The target was a bacterial SnoaL-like domain-containing protein.

Target sequence: MPNPESDRIAIRALIENWALWRDAGDWERFATVWHPVDGWMSATWFQGPAAEFIEQSRRGFDAGVSILHFLGGHTADVVGDRAVAQTKMTISQRASVDGVEVDVTCTGRFYDFLGRHGDSWTIVRRQPIYEKDRLDVVDPSTTLELDADLLRRFPTGYRHLGYLQTKAGFTVKPGLPGLKGEAVERLYQEGEKWLAGSQTAGDPR

Starting nanobody, numbered sequentially along the chain: QVQLVESGGALVQPGGSLRLSCAASGFTISKYTLRWYRQAPGKEREWVAGMVKSRDVTSYEDSVKGRFTISRDDARNTVYLQMNSLKPEDTAVYYCNVVDNTQYWGQGTQVTVSS

In silico complex, binder last:
């Protein structure tokens, strides 16, 4: 008989594998963390099926996109074949902006909708919650002026990450969940519906 | 041995009310997640409402929110669905579902909303 503690251990391992395999470019193993049919990713620069997210991530990695993920505290609520997990995380992305090398550090949570596929837990939907970020120049003897109009396009939780990614040629979605507000409260309600039996892991638009 | 039996389905007019019951035997429902689903002719079974005991939360599909109420009576080992302001699109077979490490389903009860 499975029990909630063994499920929580398996879910934590799945989420740690996600970060390590993606950051290492182990795309074959990275594919296994996602539900093979229903997997969905809602990042700043991508919203769509996991299979397409994996391919776009591979292309970025091969082209030299420098992004790392660090994980912290974790909690999961398990109900039968479904779970909702939250994992503290930091996204660290390095890129060049106007000829200046920068690091952006964005801290928040992964909010994960999980379901079983066979005997294994899989990610059905991931929605990061972006709580705060900052941009630092890598060489402290240099300075960089930022375009204030571009910064204002994005919520405070990922303002600099969105800036960096836009300058790098990505289309960045506005209005994603932050520490407070309607977007994150809707996400919490979708998580409760998922545990309660909803047919889908919410509306990821 | 384990059994869920739904009852209370009927023919009602639009705007009417019904209360569905789901009596459990062979186990106690007090620690379980309780759900209602429905299936209209020619459509997939869809979730209606759920009560997640471990989080002390109830949730509803958007089209029934404010009209339907899931509840339970632990002494009678029974889960309920109170359905108010019924509409023709609520016509379906309604199923009770109880979840722990496995799932249990009832046989269903027919609700028809028609003038």
């Amino acid at each position: 008989m499975p029990n909630p503690e063994s499920d929580r251990i398996a879910i934590r391992a799945l989420i740690e594998n996600w970060a390590l395999w993606r950051d290492a470019g182990d795309w074959e193993r990275f594919a296994t963390v996602w539900h093979p049919v229903d997997g969905w990713m809602s990042a700043t620069w991508f919203q769509g099926p996991a299979a397409e997210f994996i391919e776009q991530s591979r292309r970025g990695f091969d082209a030299g996109v420098s992004i790392l993920h660090f994980l912290g505290g974790h909690t999961a609520d398990v109900v039968g074949d479904r779970a909702v997990a939250q994992t503290k995380m930091t996204i660290s992305q390095r890129a060049s902006v106007d000829g200046v090398e920068v690091d952006v550090t964005c801290t928040g949570r992964f909010y994960d909708f999980l379901g079983r596929h066979g005997d294994s837990w899989t990610i059905v939907r991931r929605q990061p919650i972006y709580e705060k970020d900052r941009l630092d120049v890598v060489d402290p003897s240099t300075t960089l002026e930022l375009d204030a109009d571009l910064l204002r396009r994005f919520p405070t939780g990922y303002r600099h990450l969105g800036y960096l990614q836009t300058k790098a040629g990505f289309t960045v979605k506005p209005g994603l969940p932050g520490l407070k507000g309607e977007a994150v409260e809707r996400l919490y309600q979708e998580g409760e519906k998922w545990l309660a039996g909803s047919q889908t892991a919410g509306d990821p638009r | 041995q384990v059994q869920l039996v739904e009852s209370g389905g009927a023919l009602v007019q639009p705007g009417g009310s019904l209360r569905l019951s789901c009596a459990a035997s062979g186990f106690t429902i007090s620690k379980y997640t309780l759900r209602w689903y429905r299936q209209a002719p020619g459509k997939e079974r869809e979730w209606v409402a759920g009560m997640v005991k471990s989080r002390d939360v109830t949730s509803y599909e958007d089209s029934v929110k404010g009209r339907f109420t899931i509840s339970r009576d632990d002494a009678r080992n029974t889960v309920y669905l109170q359905m108010n302001s019924l509409k023709p699109e609520d016509t379906a077979v309604y199923y009770c579902n109880v979840v722990d490490n496995t799932q249990y389903w009832g046989q269903g009860t027919q609700v028809t909303v028609s003038s």

All structures and changes in binding were computed from modelled interfaces, and none was measured.

## Step 1: Arg35Trp, Arg55Thr and Asp100His

The starting nanobody served as the reference. Its Arg35 (CDR1) lay against target Ala196 and Gly197, hydrogen-bonding to the Ala196 backbone near the like-charged Arg82. Binder Arg55 (CDR2) formed salt bridges with target Asp77 and Glu192, while Asp100 (CDR3) grazed target Gly80. Under the three mutations, predicted binding was far worse. No reliable complex emerged, and although losing the arginines' polar contacts was a plausible cause, the effects could not be separated.

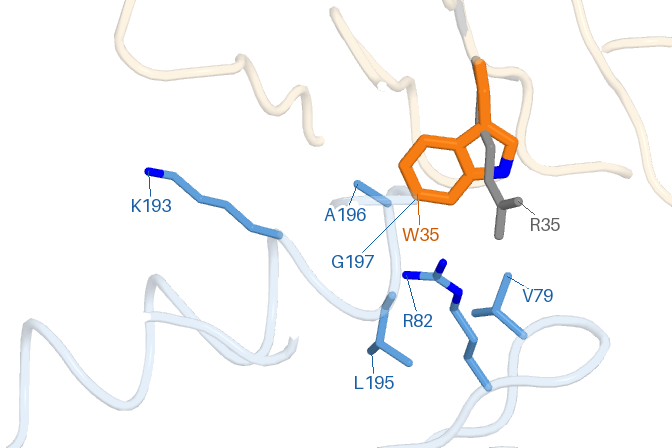
Arg35Trp on the earlier pose near Arg82, Ala196 and Gly197, with the old side chain gray, the new orange and target residues blue. These views use one predicted model apiece and draw its polar contacts as dashes; some don't hold up in repeat predictions, and the text doesn't count them.

## Step 2: Gly50Met, Arg55His and Asn101Val

Binder Gly50 (CDR2) lightly touched target Ala196, Arg55 held its two salt bridges, and Asn101 (CDR3) brushed target Met1 and Pro2. Predicted affinity following these mutations decreased sharply, and the binder could not be placed with confidence. Histidine, shorter and mostly neutral, probably could not replace arginine, and methionine may have added crowding.

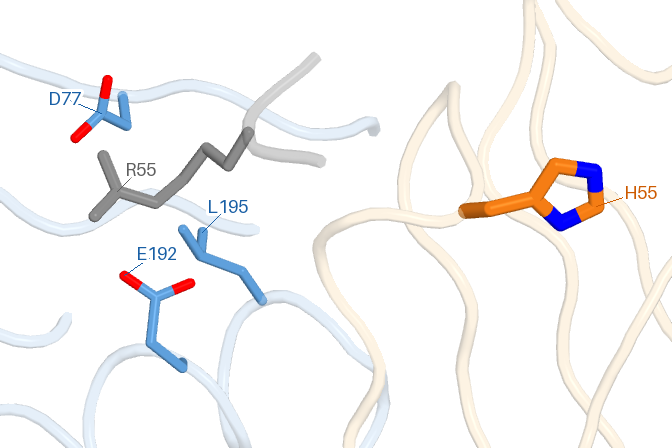
Arg55His on the earlier pose, with target Asp77, Glu192 and Leu195.

## Step 3: Arg55Ser

Here the binder's bridge to target Asp77 and Glu192 was mutated alone. Introducing Arg55Ser greatly lowered predicted affinity and left no dependable binding mode. This suggested that the acidic patch needed a long, positively charged partner, which serine, threonine and histidine were all ill suited to provide.

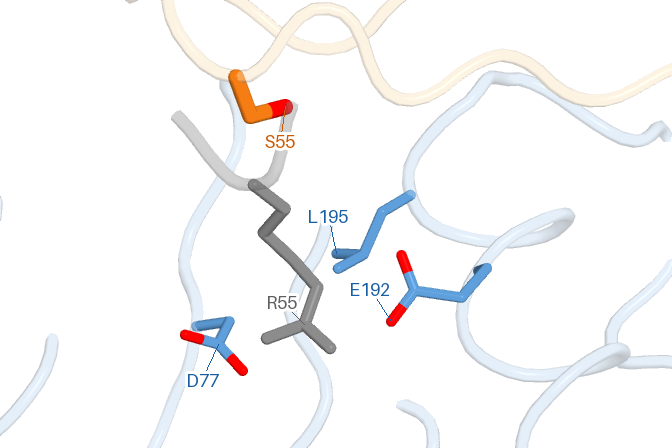
Arg55Ser on the earlier pose, with target Asp77, Glu192 and Leu195.

## Step 4: Lys53Tyr and Thr102Asp

Neither binder Lys53 (CDR2) nor Thr102 (CDR3) made persistent contact with the target. With both mutations, the modelled association seemed to improve, and this variant became the reference. The new residues made no stable contacts either, so direct interactions did not explain the gain.

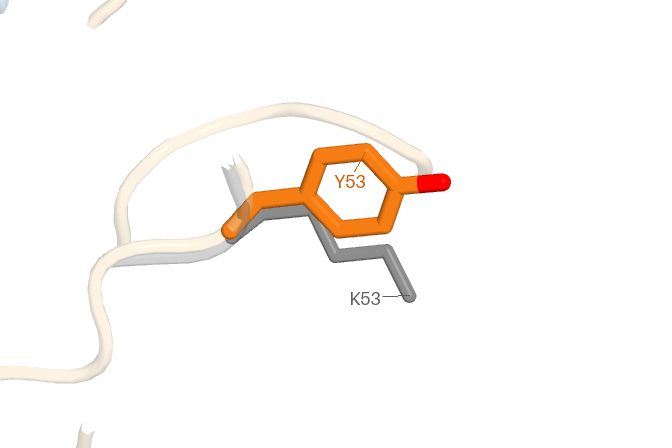
Lys53Tyr, with no target residue close enough to be drawn.

## Step 5: Arg35Ile

In the reference, binder Arg35 rested on target Ala196 and Gly197 and hydrogen-bonded to the backbones of Leu195 and Ala196. Under Arg35Ile, predicted binding was worse, and the mutation was discarded.

Isoleucine only skimmed target Ala196 and Gly197. Neighbouring contacts shifted, with binder Tyr37 losing its hydrogen bond to the target Gly197 backbone. Arginine's reach and hydrogen bonding apparently outweighed any repulsion from target Arg82, since backbone carbonyls at a helix end welcome a positive donor.

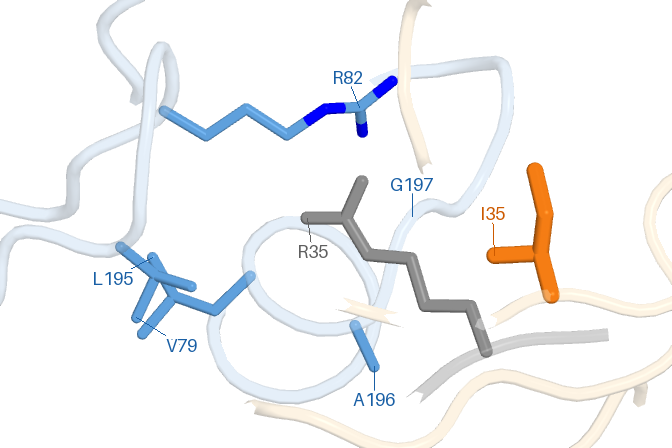
Arg35Ile, with target Arg82, Leu195, Ala196 and Gly197.

## Step 6: Arg35His and Asp100Leu

Binder Arg35 engaged the same helix end, and Asp100 now shared a backbone-to-backbone hydrogen bond with target Gly80. Computed affinity following the two mutations decreased steeply relative to the reference, with no credible pose. Histidine may have been too short to reach the target backbone, though leucine could also have disturbed CDR3.

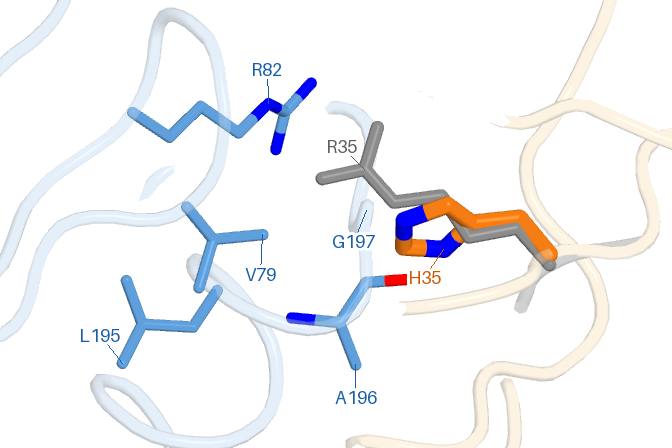
Arg35His on the earlier pose, with target Arg82, Leu195, Ala196 and Gly197.

## Step 7: Thr33Arg and Ser59Ala

Binder Thr33 (CDR1) sat against target Val79, and Ser59 (CDR2) against target Lys193. Introducing these mutations lowered predicted affinity considerably, and no convincing complex formed. A long, charged arginine may have fitted poorly beside the hydrophobic valine, but neither mutation was tested alone.

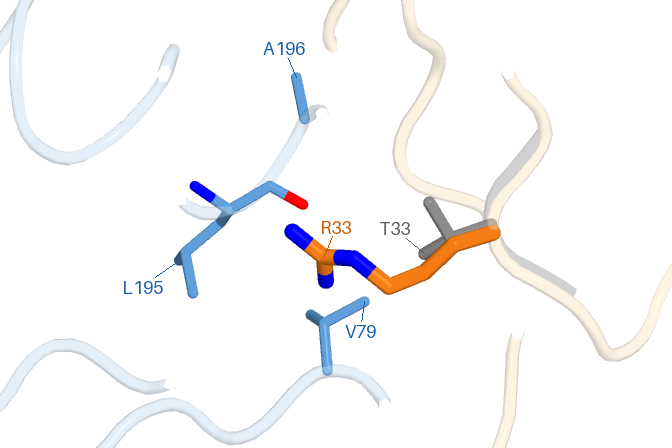
Thr33Arg on the earlier pose, with target Val79, Leu195 and Ala196.

## Step 8: Thr28Ser and Asp102Arg

Binder Thr28 (CDR1) and Asp102 both lacked lasting target contacts. With these mutations, the modelled association seemed to deteriorate. Ser28 remained out of contact, whereas Arg102 reached target Met1, so an added contact did not guarantee a gain. Steps 4 and 8 were both compatible with a preference for negative charge at binder position 102, although neither isolated it.

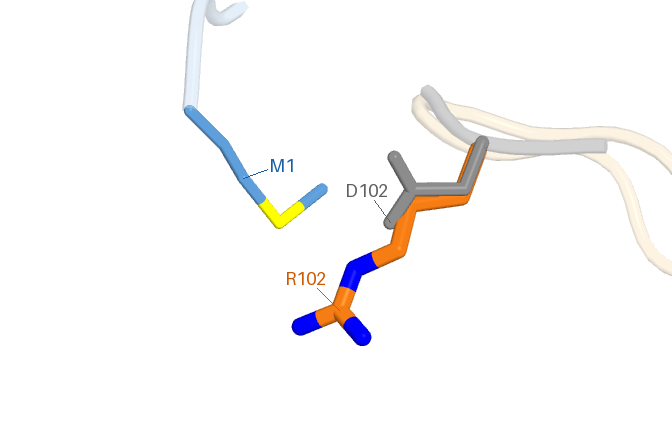
Asp102Arg, with target Met1.

## Step 9: Gln103Glu

Binder Gln103 (CDR3) made only glancing contact with target Asp81. Under Gln103Glu, predicted binding was better, and the variant became the reference. The contacts did not account for this result: glutamate placed a like charge near target Asp81, and binder Val99 lost its packing against target Val79.

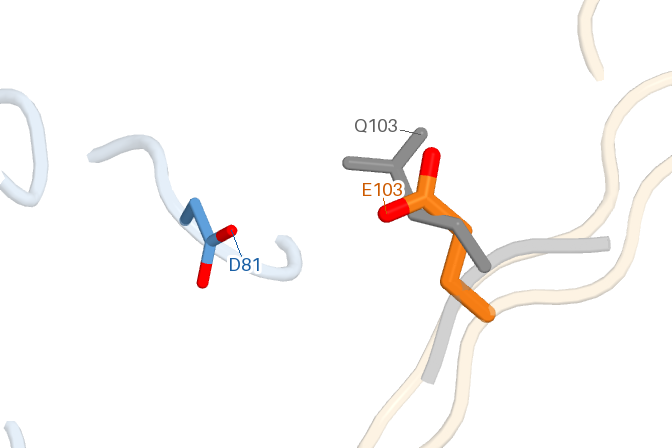
Gln103Glu, with target Asp81.

## Step 10: Asp56Thr

Binder Asp56, beside Arg55 in CDR2, had no regular contact with the target. Predicted affinity following Asp56Thr decreased relative to the reference. Threonine made no steady contact either, but binder Arg55 no longer packed against target Asp77. The aspartate may therefore have helped to position its neighbour.

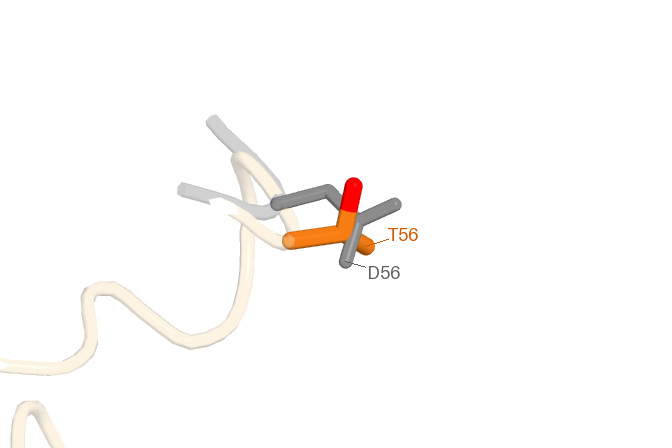
Asp56Thr, with no target residue close enough to be drawn.

## Step 11: Gly50Leu and Val57His

Binder Gly50 just reached target Ala196, and Val57 (CDR2) leaned on target Glu192. Introducing the two larger residues markedly lowered predicted affinity, leaving the binder's placement uncertain. As with methionine earlier, a side chain at position 50 may have collided with the target helix, although histidine's share was unknown.

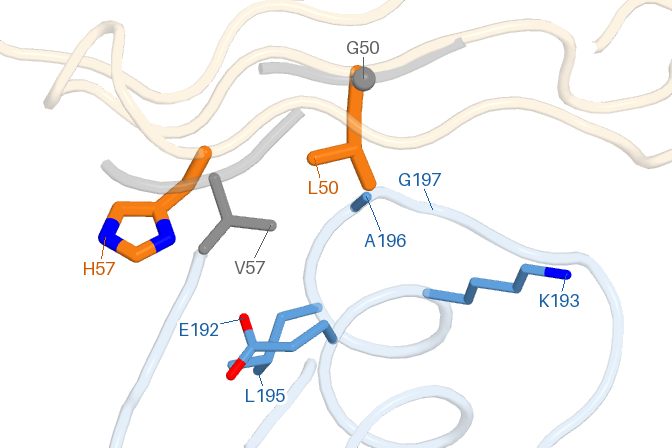
Val57His and Gly50Leu on the earlier pose, with target Glu192, Lys193 and Ala196.

## Step 12: Arg35Leu and Ser59Asp

Binder Arg35 hydrogen-bonded to the target Leu195 backbone and lay on Ala196 and Gly197, while Ser59 contacted target Lys193. With these mutations, the modelled association seemed to deteriorate severely, and no pose was trustworthy. Leucine's side chain, like isoleucine's, could donate no hydrogen bond, and any attraction between the new aspartate and target Lys193 was evidently insufficient to compensate.

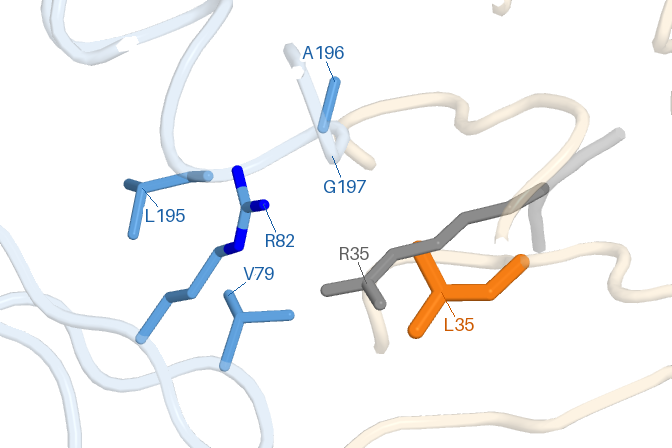
Arg35Leu, with target Arg82, Leu195, Ala196 and Gly197.

## Step 13: Ser54Gly, Asp100Asn and Asn101Tyr

All three binder residues made marginal contacts: Ser54 (CDR2) with target Val79, Asp100 with target Gly80, and Asn101 with target Pro2, Asn3 and Pro4. Under these mutations, predicted binding was better, and all three were carried forward.

Tyr101 packed against target Asn3 and Pro4, Asn100 still grazed target Gly80, and Gly54 made no stable contact. Elsewhere, binder Tyr37 lost its hydrogen bond to target Gly197, and binder Val57 loosened from target Glu192. Aromatic rings pack well against proline, which made tyrosine a plausible but unproven source of the gain.

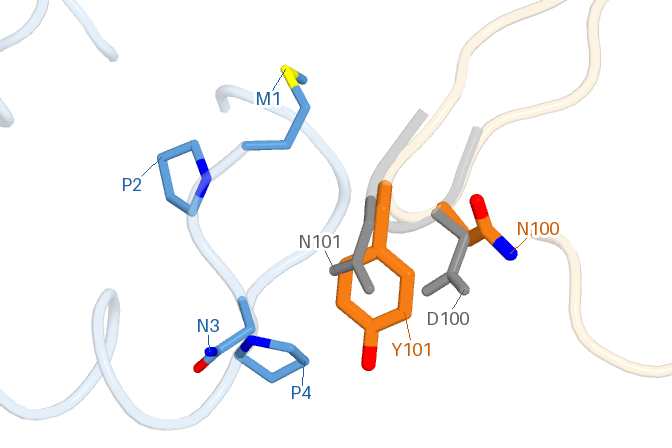
Asn101Tyr and Asp100Asn, with target Pro2, Asn3 and Pro4.

## Step 14: Val57Ser

By now binder Val57 touched target Glu192 only faintly. Predicted affinity following Val57Ser was roughly maintained, and the reference was kept. Serine made a similarly slight contact, suggesting that this position contributed little and tolerated a small polar residue.

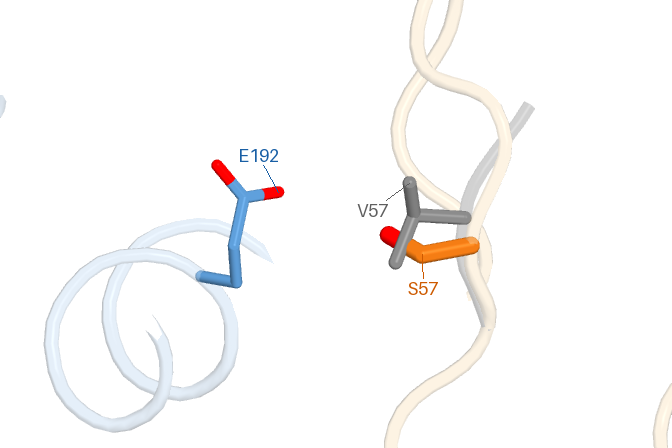
Val57Ser, with target Glu192.

## Step 15: Thr58Gly and Ser59Trp

Binder Thr58 (CDR2) had no consistent target contact, and Ser59 packed only against target Lys193. Introducing both mutations raised predicted affinity, and the variant became the reference.

Gly58 stayed clear of the target, but Trp59 spread across target Gln189, Glu192, Lys193 and Ala196 and hydrogen-bonded to Glu192. Binder Val52 also gained contact with target Glu192, while binder Arg55 lost its salt bridge to target Asp77. The broad indole probably suited this helix face by covering the aliphatic parts of its side chains, although the glycine may have contributed.

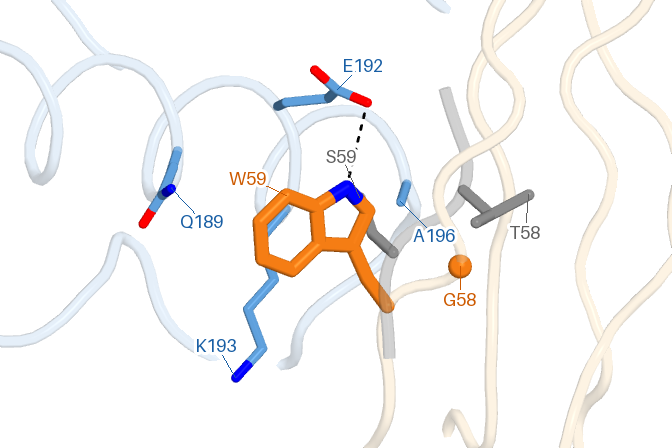
Ser59Trp and Thr58Gly, with target Gln189, Glu192, Lys193 and Ala196.

## Step 16: Gly50Pro

Binder Gly50 had been in slight contact with target Ala196. With Gly50Pro, the modelled association seemed to deteriorate drastically, and no reliable complex was obtained. Proline may have distorted the binder's strand or crowded the target helix. Together with the methionine and leucine variants, this pointed to little room at position 50.

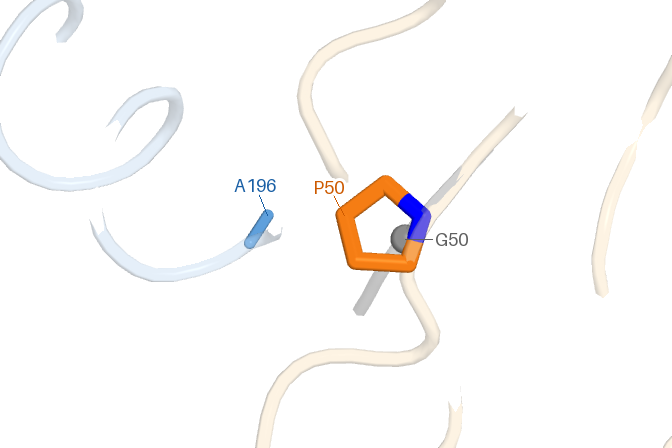
Gly50Pro on the earlier pose, with target Ala196.

## The final design and the target's preferences

The best design was that of step 15, with a confidently modelled interface and far better predicted binding than the start. It carried Lys53Tyr, Ser54Gly, Thr58Gly, Ser59Trp, Asp100Asn, Asn101Tyr, Thr102Asp and Gln103Glu.

Final sequence: QVQLVESGGALVQPGGSLRLSCAASGFTISKYTLRWYRQAPGKEREWVAGMVYGRDVGWYEDSVKGRFTISRDDARNTVYLQMNSLKPEDTAVYYCNVVNYDEYWGQGTQVTVSS

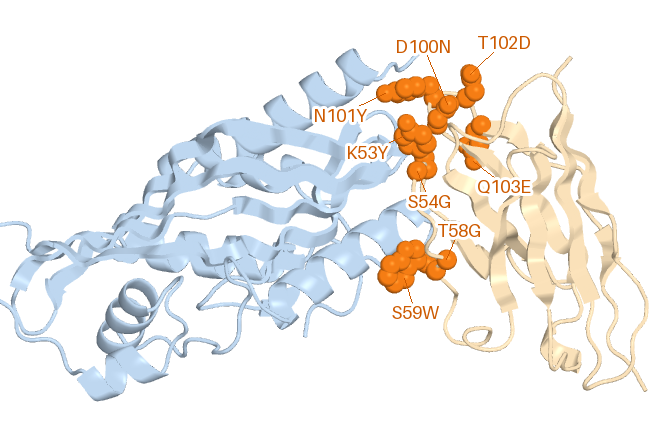
The final complex, with the target pale blue, the binder pale orange and the mutated side chains as orange spheres.

The predictions favored a binder that covered the target helix from Gln189 to Ala196 and the loop beyond it. They favored a long cation at binder position 55 to pair with target Glu192, arginine at 35 against target Ala196, and glycine at 50. Tryptophan at 59 on the helix and tyrosine at 101 on target Pro4 also appeared favorable, though each arrived with other mutations.

Several unmutated binder residues completed the interface. Framework Trp47 covered target Lys193 and Ala196 to Ser198, Val52 packed on target Glu192, Leu195 and Ala196, Asp62 formed a salt bridge with target Lys193, and Thr33 met target Val79.

The predictions also favored acidic residues at binder positions 56, 103 and possibly 102, for reasons the contacts left unclear. They argued against replacing either key arginine, adding bulk or proline at 50 and, less certainly, placing a large charged residue at 33.